Researcher: The target is an N-acetyltransferase from Bacillota, possibly just one domain of it.

Target sequence: MLEELGEEKTKKILLTFSCPYNEDVEYFLHHKAIEFSKQQLSNTFLVVCSHKGLTAFIGYFTIADKVISLTGKHNFSNRLRSRISKFATYHSELKAYLVSAPLIGQLGKNYSNNFNTLISGDELLQIACDKIREAQRILGGKIVYLECEDTIHLKNFYERNGFYEFGKRLIEDDELNKGKYLIKMIKYLI

Starting nanobody, numbered sequentially along the chain: QVQLQESGGGLVQAGGSLRLSCAASGTLDSSHPIGWYRQAPGKERELVAGIDWLDTTKYADSVKSRFTISRDNAKNTVYLQMNSLKPEDTAVYYCAANENLATGPDYWGQGTQVTVSS

This is the structural model for those sequences.
Amino acid sequence: MLEELGEEKTKKILLTFSCPYNEDVEYFLHHKAIEFSKQQLSNTFLVVCSHKGLTAFIGYFTIADKVISLTGKHNFSNRLRSRISKFATYHSELKAYLVSAPLIGQLGKNYSNNFNTLISGDELLQIACDKIREAQRILGGKIVYLECEDTIHLKNFYERNGFYEFGKRLIEDDELNKGKYLIKMIKYLI
Amino acid sequence: QVQLQESGGGLVQAGGSLRLSCAASGTLDSSHPIGWYRQAPGKERELVAGIDWLDTTKYADSVKSRFTISRDNAKNTVYLQMNSLKPEDTAVYYCAANENLATGPDYWGQGTQVTVSS
């Protein structure tokens, strides 16, 4: 993306993105995505399709590499717990299992020019998971996680897509909604 | 101020070639779709070729394989290479640009005449 288009062209394309339903997703793409890519903090993936013979920018997602901590008190089924534990390492000083997992940090459809009608949220999430599976065929691992606002609509969306809640996080200083909680959710990719 | 300036038109014999240039200025750049349209006497303007922000190209059926659109981003210039020209290609050729990614043209040049003789 950045290497192919150059920084100035990339900025202009990213600024066309609109997401009125999630200001954090819009803000990140407008203001942070290029810098995070330059520092290799996360990778931003634009999703495009052909629309009327030309290229439409219809959505985006980000992937970052993270470590999550599991303390053993979760509402997971025994089957899911067993699957996750295969990739976890126990650290006696922390009294916790640590697992390396990709984070889907941002996920959003582009509402500019009604491009949001060209893709569903379920399809966009599947594309992000497929990209992670592609990377994991090289690097190993079967787990992905994400964080979402504590709303029934978002929780239902991720749950129907195979994600399970495993915790909450207080929003950090460098985020727009500091002082609020995010729901942490995990999926075992088949 | 947005400006599109065409050049390269002229008189050419059938079977010949011409290269049209469209220099863009102002806020227009390679992030904007830019295309060539033509209008023959008594006819409506028609799209000839277009190129978008990802360098995806589109051509009218009547010019496929004979015309090639390309772009020089450093010069902010779009080219139309026209080969194997026919008398039917005689028209005023206009450069046009879209302000956003999906709508039709918002800006037009003044046009350049292309005349193909038998």
């Amino acid at each position: 993306m950045l290497e192919e288009l150059g920084e100035e062209k990339t900025k202009k394309i990213l600024l066309t993105f609109s997401c009125p339903y999630n200001e954090d997703v819009e803000y990140f793409l407008h203001h942070k995505a290029i810098e995070f890519s330059k520092q290799q903090l996360s990778n931003t993936f634009l999703v495009v399709c052909s629309h009327k013979g030309l290229t439409a920018f219809i959505g985006y997602f980000t992937i970052a590499d993270k470590v999550i901590s599991l303390t053993g008190k979760h509402n997971f089924s025994n089957r899911l717990r067993s699957r996750i534990s295969k990739f976890a390492t126990y650290h006696s000083e922390l009294k916790a299992y640590l697992v390396s997992a990709p984070l889907i940090g941002q996920l959003g459809k582009n509402y500019s020019n009604n491009f949001n009608t060209l893709i569903s949220g379920d399809e966009l999430l599947q594309i992000a998971c497929d990209k992670i599976r592609e990377a994991q065929r090289i690097l190993g691992g079967k787990i992905v996680y994400l964080e979402c606002e504590d709303t029934i609509h978002l929780k239902n969306f991720y749950e129907r897509n195979g994600f399970y809640e495993f915790g909450k996080r207080l929003i950090e200083d460098d985020e727009l909604n500091k002082g609020k909680y995010l729901i942490k959710m995990i999926k075992y990719l088949i | 101020q947005v400006q599109l300036q065409e050049s390269g038109g002229g008189l050419v014999q059938a079977g010949g070639s011409l290269r049209l240039s469209c220099a863009a200025s102002g806020t227009l750049d390679s992030s904007h779709p830019i295309g060539w349209y033509r209008q023959a006497p008594g006819k409506e303007r028609e799209l000839v070729a277009g190129i978008d922000w990802l360098d995806t190209t589109k051509y009218a059926d009547s010019v496929k394989s004979r015309f090639t659109i390309s772009r020089d981003n450093a010069k902010n210039t779009v080219y139309l290479q026209m080969n194997s020209l026919k008398p039917e290609d005689t028209a005023v050729y206009y450069c046009a640009a879209n302000e956003n990614l999906a709508t039709g043209p918002d800006y037009w040049g003044q046009g350049t005449q292309v005349t193909v003789s038998s």

Modeller: All structures and effects on binding here are computed, not measured.

Researcher: What happens with the nanobody swaps Ser30 to Gln and Asp52 to Ile?

Modeller: Predicted binding is far weaker, with no reliable placement on the target. Ser30, in CDR1, lay against target Lys9. Asp52, in CDR2, touched target Leu54 and hydrogen-bonded to target Thr55, including its backbone. Isoleucine's side chain cannot make those bonds, a plausible cost.

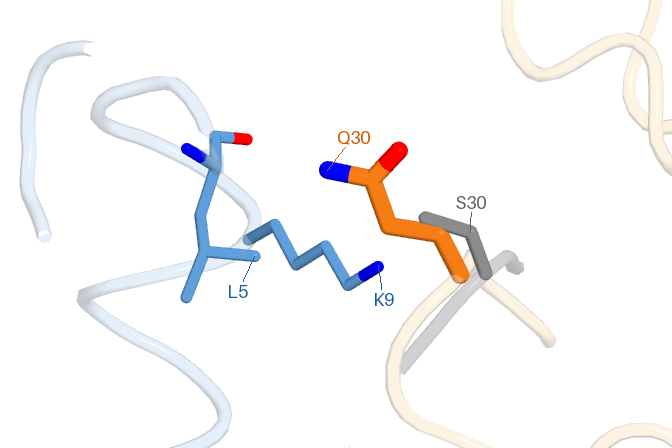
Ser30 to Gln overlaid on the earlier pose near target Leu5 and Lys9, with the old side chain gray, the new orange and target residues blue. Throughout, dashed lines are the polar contacts of just the one model drawn; the text counts only contacts that most of the models share.

Researcher: And Asp29 to Glu with Trp53 to Ser?

Modeller: This mutant ranks far lower and has no dependable pose. Asp29 formed a salt bridge with target Lys12, while Trp53 covered target Leu5, Ile13, Val48 and Thr55. Glutamate keeps the charge, but serine probably leaves that largely hydrophobic patch bare.

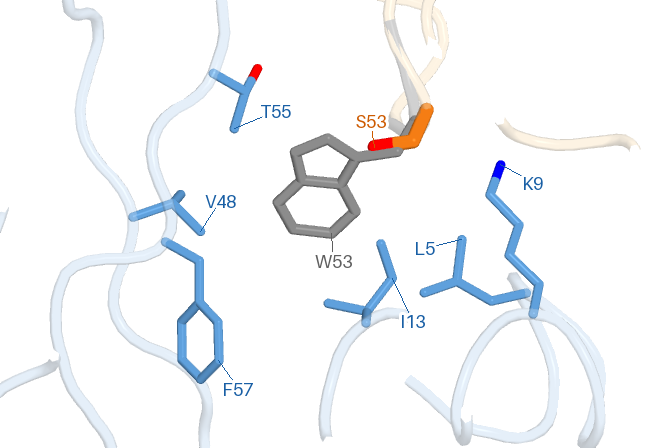
Trp53 to Ser overlaid on the earlier pose, by target Leu5, Ile13, Val48 and Thr55.

Researcher: What about Trp53 to His with Asn100 to Thr?

Modeller: It is a much poorer predicted binder, again without a trustworthy pose. Asn100, in CDR3, only grazed target Asn113, so suspicion falls on histidine, which is smaller and more polar than tryptophan.

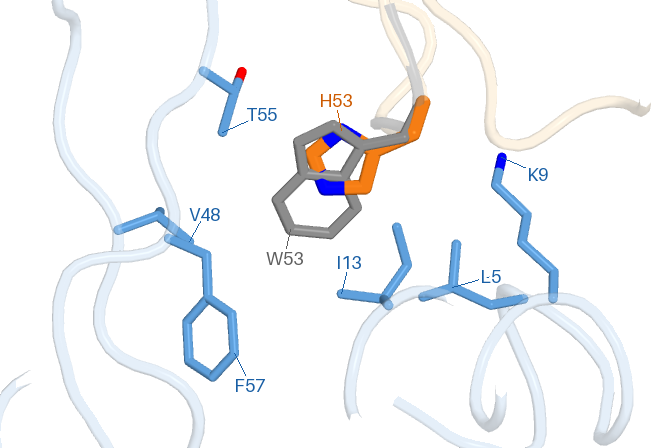
Trp53 to His overlaid on the earlier pose, by target Leu5, Ile13, Val48 and Thr55.

Researcher: Lys58 to Asn with Asn100 to Leu?

Modeller: That comes out ahead in the prediction and becomes the incumbent. Leu100 settles against target Lys12 and Thr16, binder Leu101 gains a backbone hydrogen bond to target Asn113, and binder Pro33 reaches target Leu54. Lys58's bond to the target's Lys52 backbone and contact with its Leu54 give way to a light touch on Gly53, and CDR1 loses packing against the target lysines. The new CDR3 contacts may outweigh those losses, though neither swap can be credited alone.

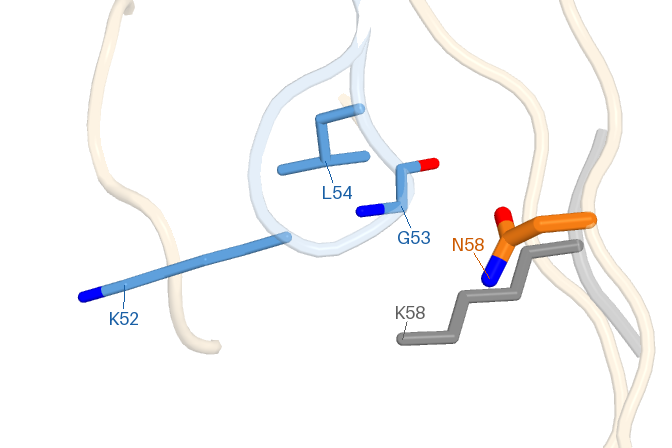
Lys58 to Asn beside target Lys52, Gly53 and Leu54.

Researcher: On that incumbent, what do Ser31 to Asn and Asp52 to Leu do?

Modeller: The mutant is predicted to bind far worse and cannot be placed with confidence. Ser31 hydrogen-bonded to target Lys12. Leucine is roughly aspartate's size, but cannot replace its bonds to target Thr55.

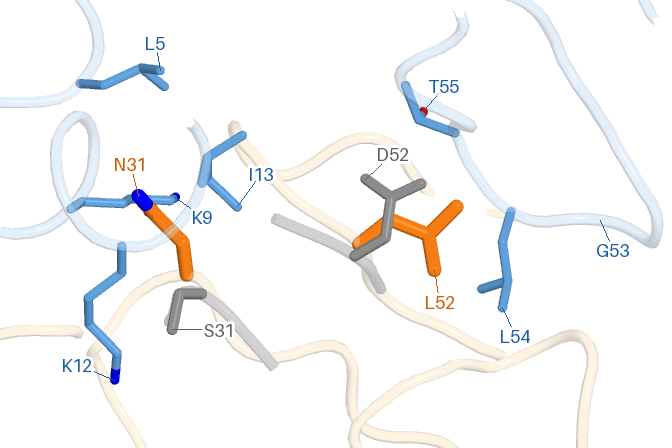
Asp52 to Leu and Ser31 to Asn overlaid on the earlier pose, near target Lys12, Leu54 and Thr55.

Researcher: Suppose the binder's Leu54 and Leu100 both go to Thr.

Modeller: Predicted binding drops steeply, and the pose is uncertain. These leucines rested on target Thr55 and on target Lys12 and Thr16, respectively. Shorter, more polar threonines may cover those surfaces poorly.

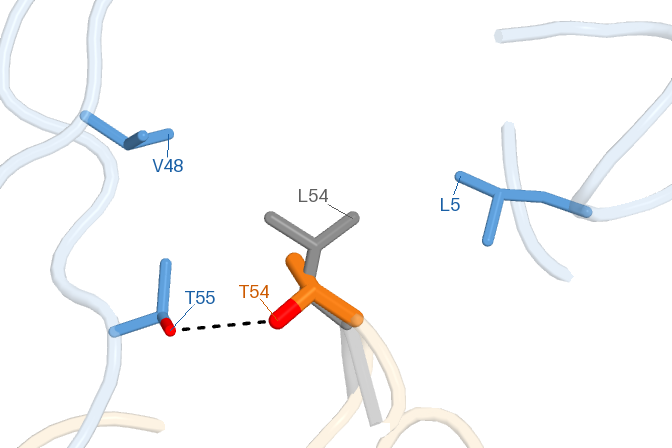
Binder Leu54 to Thr near target Leu5, Val48 and Thr55.

Researcher: How about Thr56 to Ile with Leu101 to Tyr?

Modeller: It ranks lower. Ile56 lacks the hydroxyl that bonded to target Thr55. Tyr101 keeps contact with target Phe115 and bonds to the target's Phe57 backbone, but loses Leu101's contacts with target Thr16 and Asn113. Binder Leu100 also leaves Thr16. The gains, including a bond from binder Asn58 to target Gly53, apparently fall short.

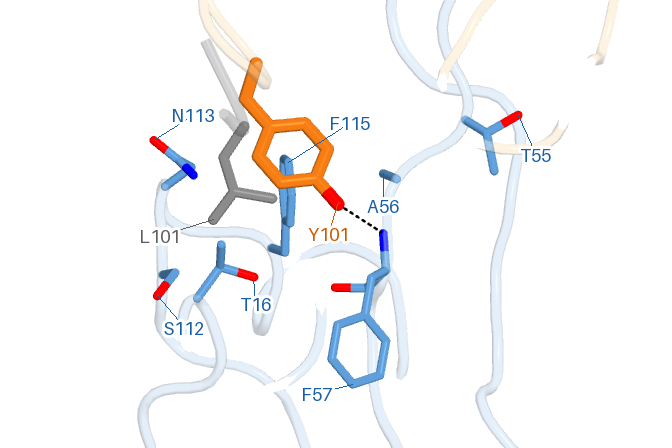
Leu101 to Tyr among target Thr16, Phe57, Asn113 and Phe115.

Researcher: Ser31 to Asn with Leu100 to Phe?

Modeller: This falls far behind in the prediction, with no credible pose. Both original residues contacted target Lys12, and larger replacements might crowd that stretch of helix.

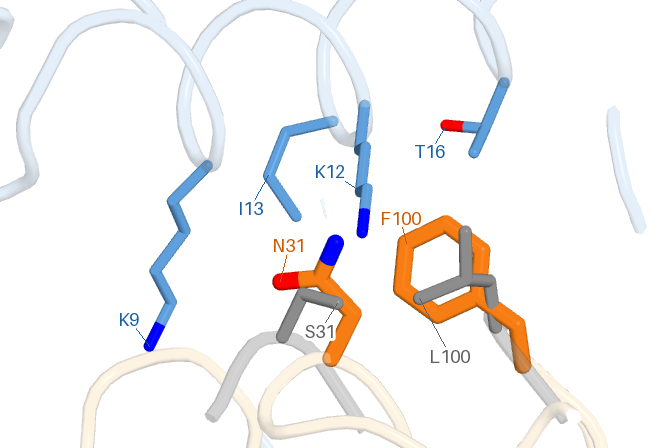
Leu100 to Phe and Ser31 to Asn by target Lys9, Lys12, Ile13 and Thr16.

Researcher: And binder Leu54 to Ser with Leu100 to Val?

Modeller: Predicted binding is much weaker, and the placement is unreliable. Both swaps shorten side chains, leaving less nonpolar surface to offer target Thr55, Lys12 and Thr16, although either could be responsible.

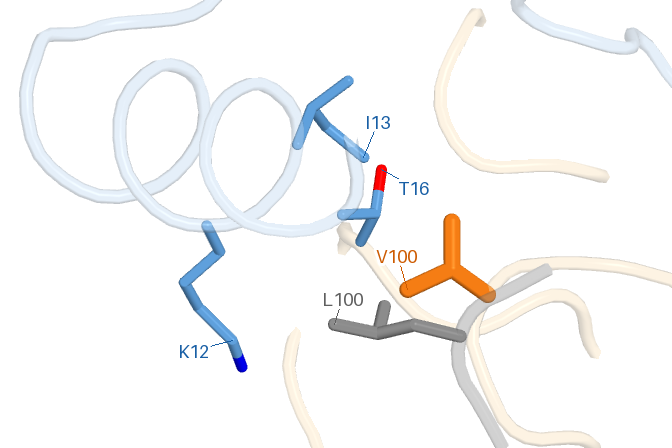
Leu100 to Val overlaid on the earlier pose, by target Lys12, Ile13 and Thr16.

Researcher: What of Asp29 to Glu with Asp52 to Tyr?

Modeller: It ranks far lower, without a convincing pose. Glutamate could in principle keep the salt bridge to target Lys12. Tyrosine can hydrogen-bond, but its hydroxyl probably sits too far out to mimic aspartate at target Thr55.

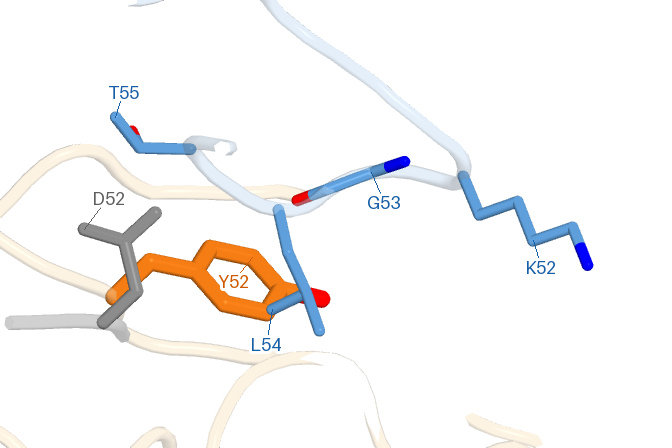
Asp52 to Tyr overlaid on the earlier pose, along target Lys52, Gly53, Leu54 and Thr55.

Researcher: Ser31 to Asn with Asp52 to Val?

Modeller: This is a far poorer predicted binder, and its pose is unresolved. Valine offers target Thr55 no side-chain hydrogen bonds, consistent with a need for aspartate. Disturbing Ser31's bond to target Lys12 may also contribute.

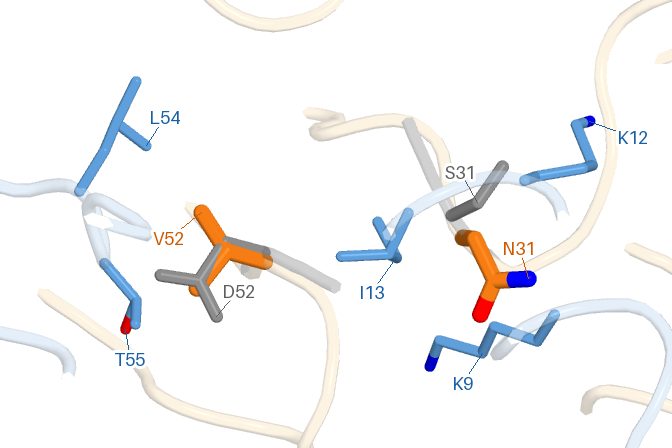
Ser31 to Asn and Asp52 to Val overlaid on the earlier pose, near target Lys12, Leu54 and Thr55.

Researcher: What do Leu28 to Ile and Pro33 to Ala do in CDR1?

Modeller: Predicted binding is stronger, so both carry forward in the new incumbent. Position 28 has no lasting target contact either way, and Ala33 touches target Leu54 as proline did. Binder Leu101 gains contact with target Phe57. Removing proline's constraint might let the loops settle differently, but the local contacts do not explain the gain.

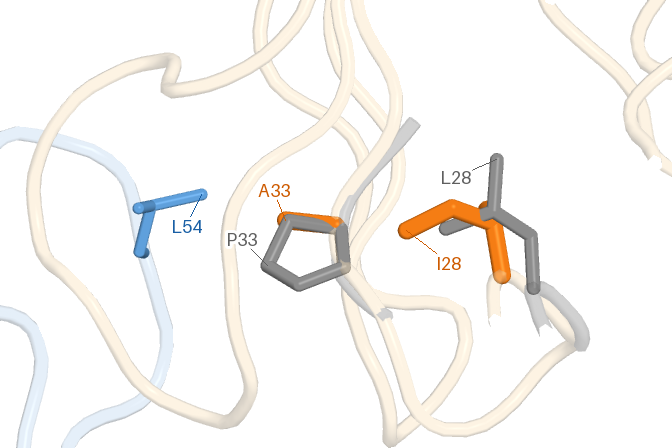
Pro33 to Ala and Leu28 to Ile, with target Leu54.

Researcher: From there, binder Leu54 to Phe with Leu100 to Val?

Modeller: It is predicted to bind much worse. Val100 still touches target Thr16. Phe54 keeps leucine's contacts with target Leu5 and Thr55 and adds Ile13 and Val48, but binder Trp53 loses Leu5, and binder Thr103 loses target Lys52. The new ring may compete with Trp53 for the same patch.

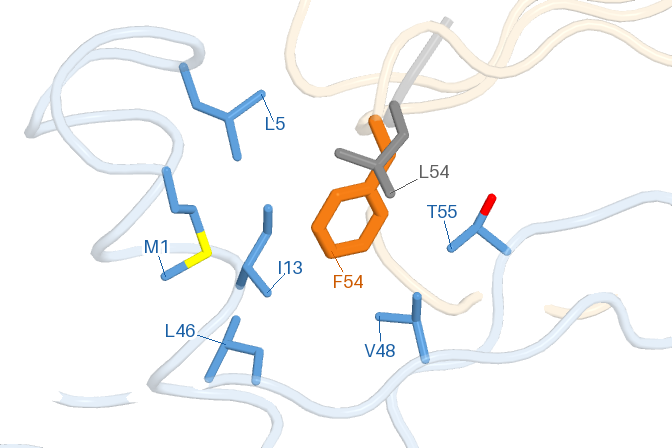
Binder Leu54 to Phe among target Leu5, Ile13, Val48 and Thr55.

Researcher: Ser30 to Tyr with Ala102 to His?

Modeller: That comes out far behind in the prediction. Tyr30 bonds to target Glu8 and leans on Lys9, replacing Ser30's backbone bond to that lysine. His102, like alanine, merely brushes target Leu54 and Asn113. Binder Trp53 loses target Leu5 and binder Leu101 loses target Phe57, suggesting that the added bulk unsettles the hydrophobic contacts.

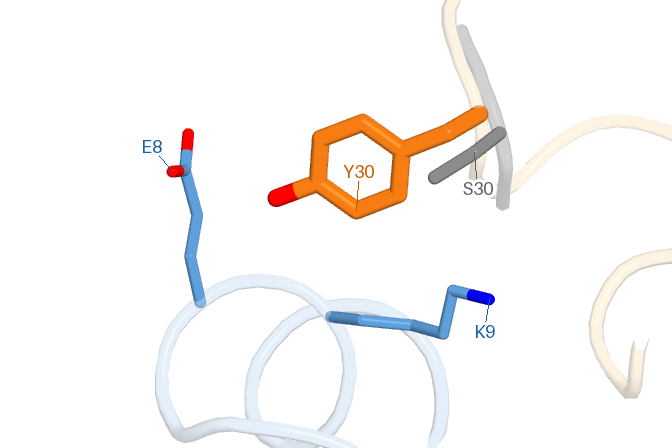
Ser30 to Tyr beside target Glu8 and Lys9.

Researcher: What about Leu101 to His with Gly104 to Asn?

Modeller: Predicted binding is weaker. His101 bonds to target Thr16 and touches Phe115, but gives up leucine's contacts with target Ile13 and Phe57 and its backbone bond to Asn113. Binder Trp53 trades target Leu5 for Phe57, while position 104 makes no stable contact. As with tyrosine, a polar ring seems to suit this spot less than leucine.

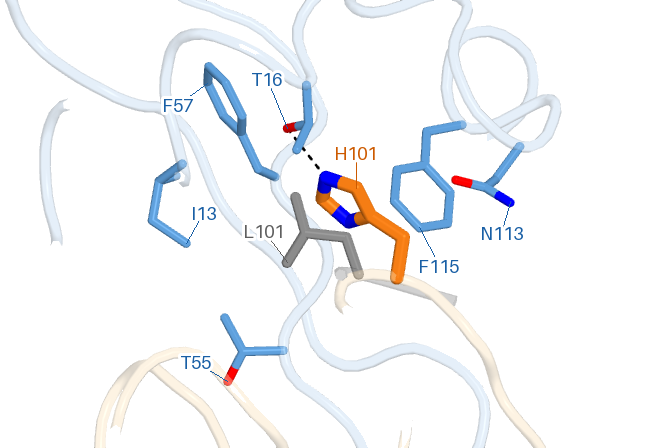
Leu101 to His among target Ile13, Thr16, Phe57, Asn113 and Phe115.

Researcher: And Asn58 to Tyr with Leu100 to Gln?

Modeller: The mutant ranks much lower, and its pose shifts. Position 58 moves from target Gly53 to Leu54, and position 100 from target Thr16 to Phe115. CDR1 regains packing against target Lys12, but binder Leu101 loses target Thr16 and Phe57, and binder Thr103 loses target Lys52. Dislodging CDR3 is the likely cost.

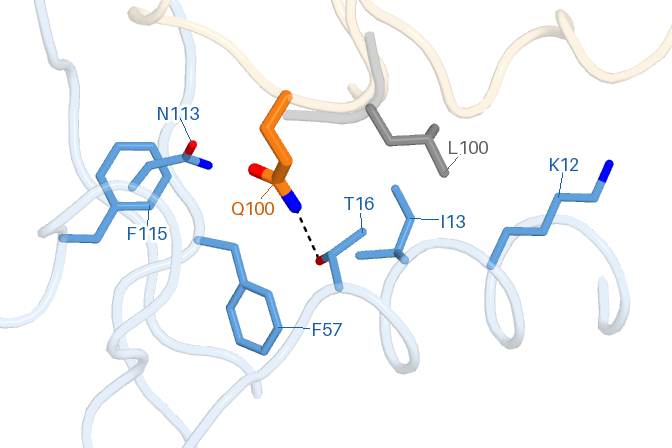
Leu100 to Gln near target Thr16, Phe57, Asn113 and Phe115.

Researcher: Ser31 to Thr with Thr56 to Val?

Modeller: It is a poorer predicted binder. Thr31 presses against target Lys9 and Lys12, which serine only skimmed. Valine matches Thr56's shape but, like isoleucine, loses the hydrogen bond to target Thr55, which may matter more. The binder's Trp53 and Thr103 also lose target Leu5 and Lys52, respectively.

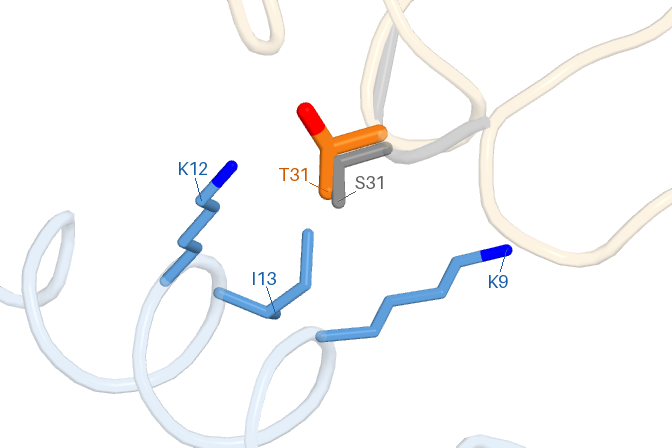
Ser31 to Thr by target Lys9, Lys12 and Ile13.

Researcher: And Ser31 to Thr with Glu99 to Ile?

Modeller: Predicted binding is far weaker. Thr31 meets target Lys9, Lys12 and Ile13, and Ile99 reaches target Thr16, whereas glutamate had no persistent contact. Binder Thr103 loses target Lys52, but with so much gained, the contacts do not explain a drop this large.

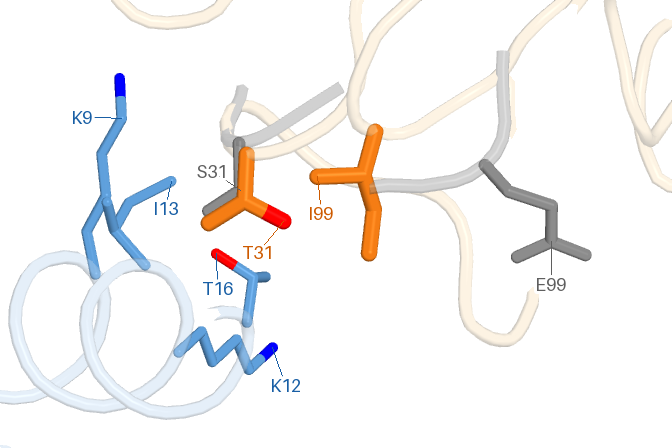
Ser31 to Thr and Glu99 to Ile by target Lys9, Lys12, Ile13 and Thr16.

Researcher: Which design ranks highest overall?

Modeller: The incumbent carrying Leu28 to Ile, Pro33 to Ala, Lys58 to Asn and Asn100 to Leu. It is predicted to bind far better than the start, with moderate confidence in its interface.

Its sequence: QVQLQESGGGLVQAGGSLRLSCAASGTIDSSHAIGWYRQAPGKERELVAGIDWLDTTNYADSVKSRFTISRDNAKNTVYLQMNSLKPEDTAVYYCAANELLATGPDYWGQGTQVTVSS

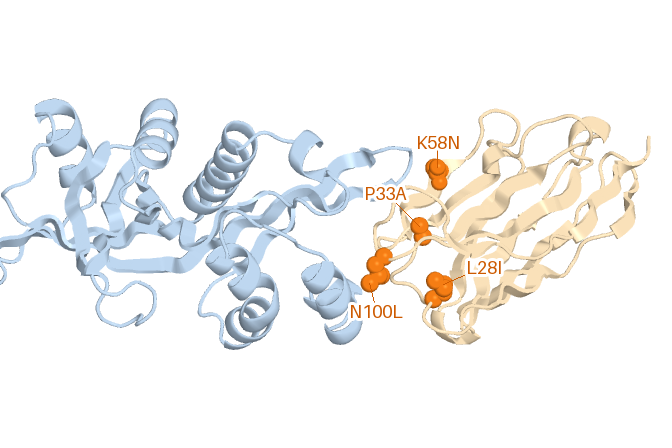
The whole final complex, with the target pale blue, the binder pale orange and side chains changed from the start as orange spheres.

Researcher: What does this target want from a binder?

Modeller: The predictions favor a large aromatic, Trp53, over target Leu5, Ile13 and Val48, with leucine beside it at binder position 54. Target Thr55 suits short hydrogen-bonding partners, Asp52 and Thr56. In CDR3, they favor Leu100 against target Thr16 and Leu101 against target Ile13, Thr16 and Phe57, with Thr103 touching target Lys52 and Phe115.

Around the edge, they favor Asp29 pairing with target Lys12, small residues at binder positions 30, 31 and 33, and Asn58 by target Gly53. They disfavor shrinking Trp53, making binder positions 52 or 56 hydrophobic, and replacing the interface leucines with rings or with shorter or polar side chains. Because every swap came in a pair, these single-position preferences remain inferences.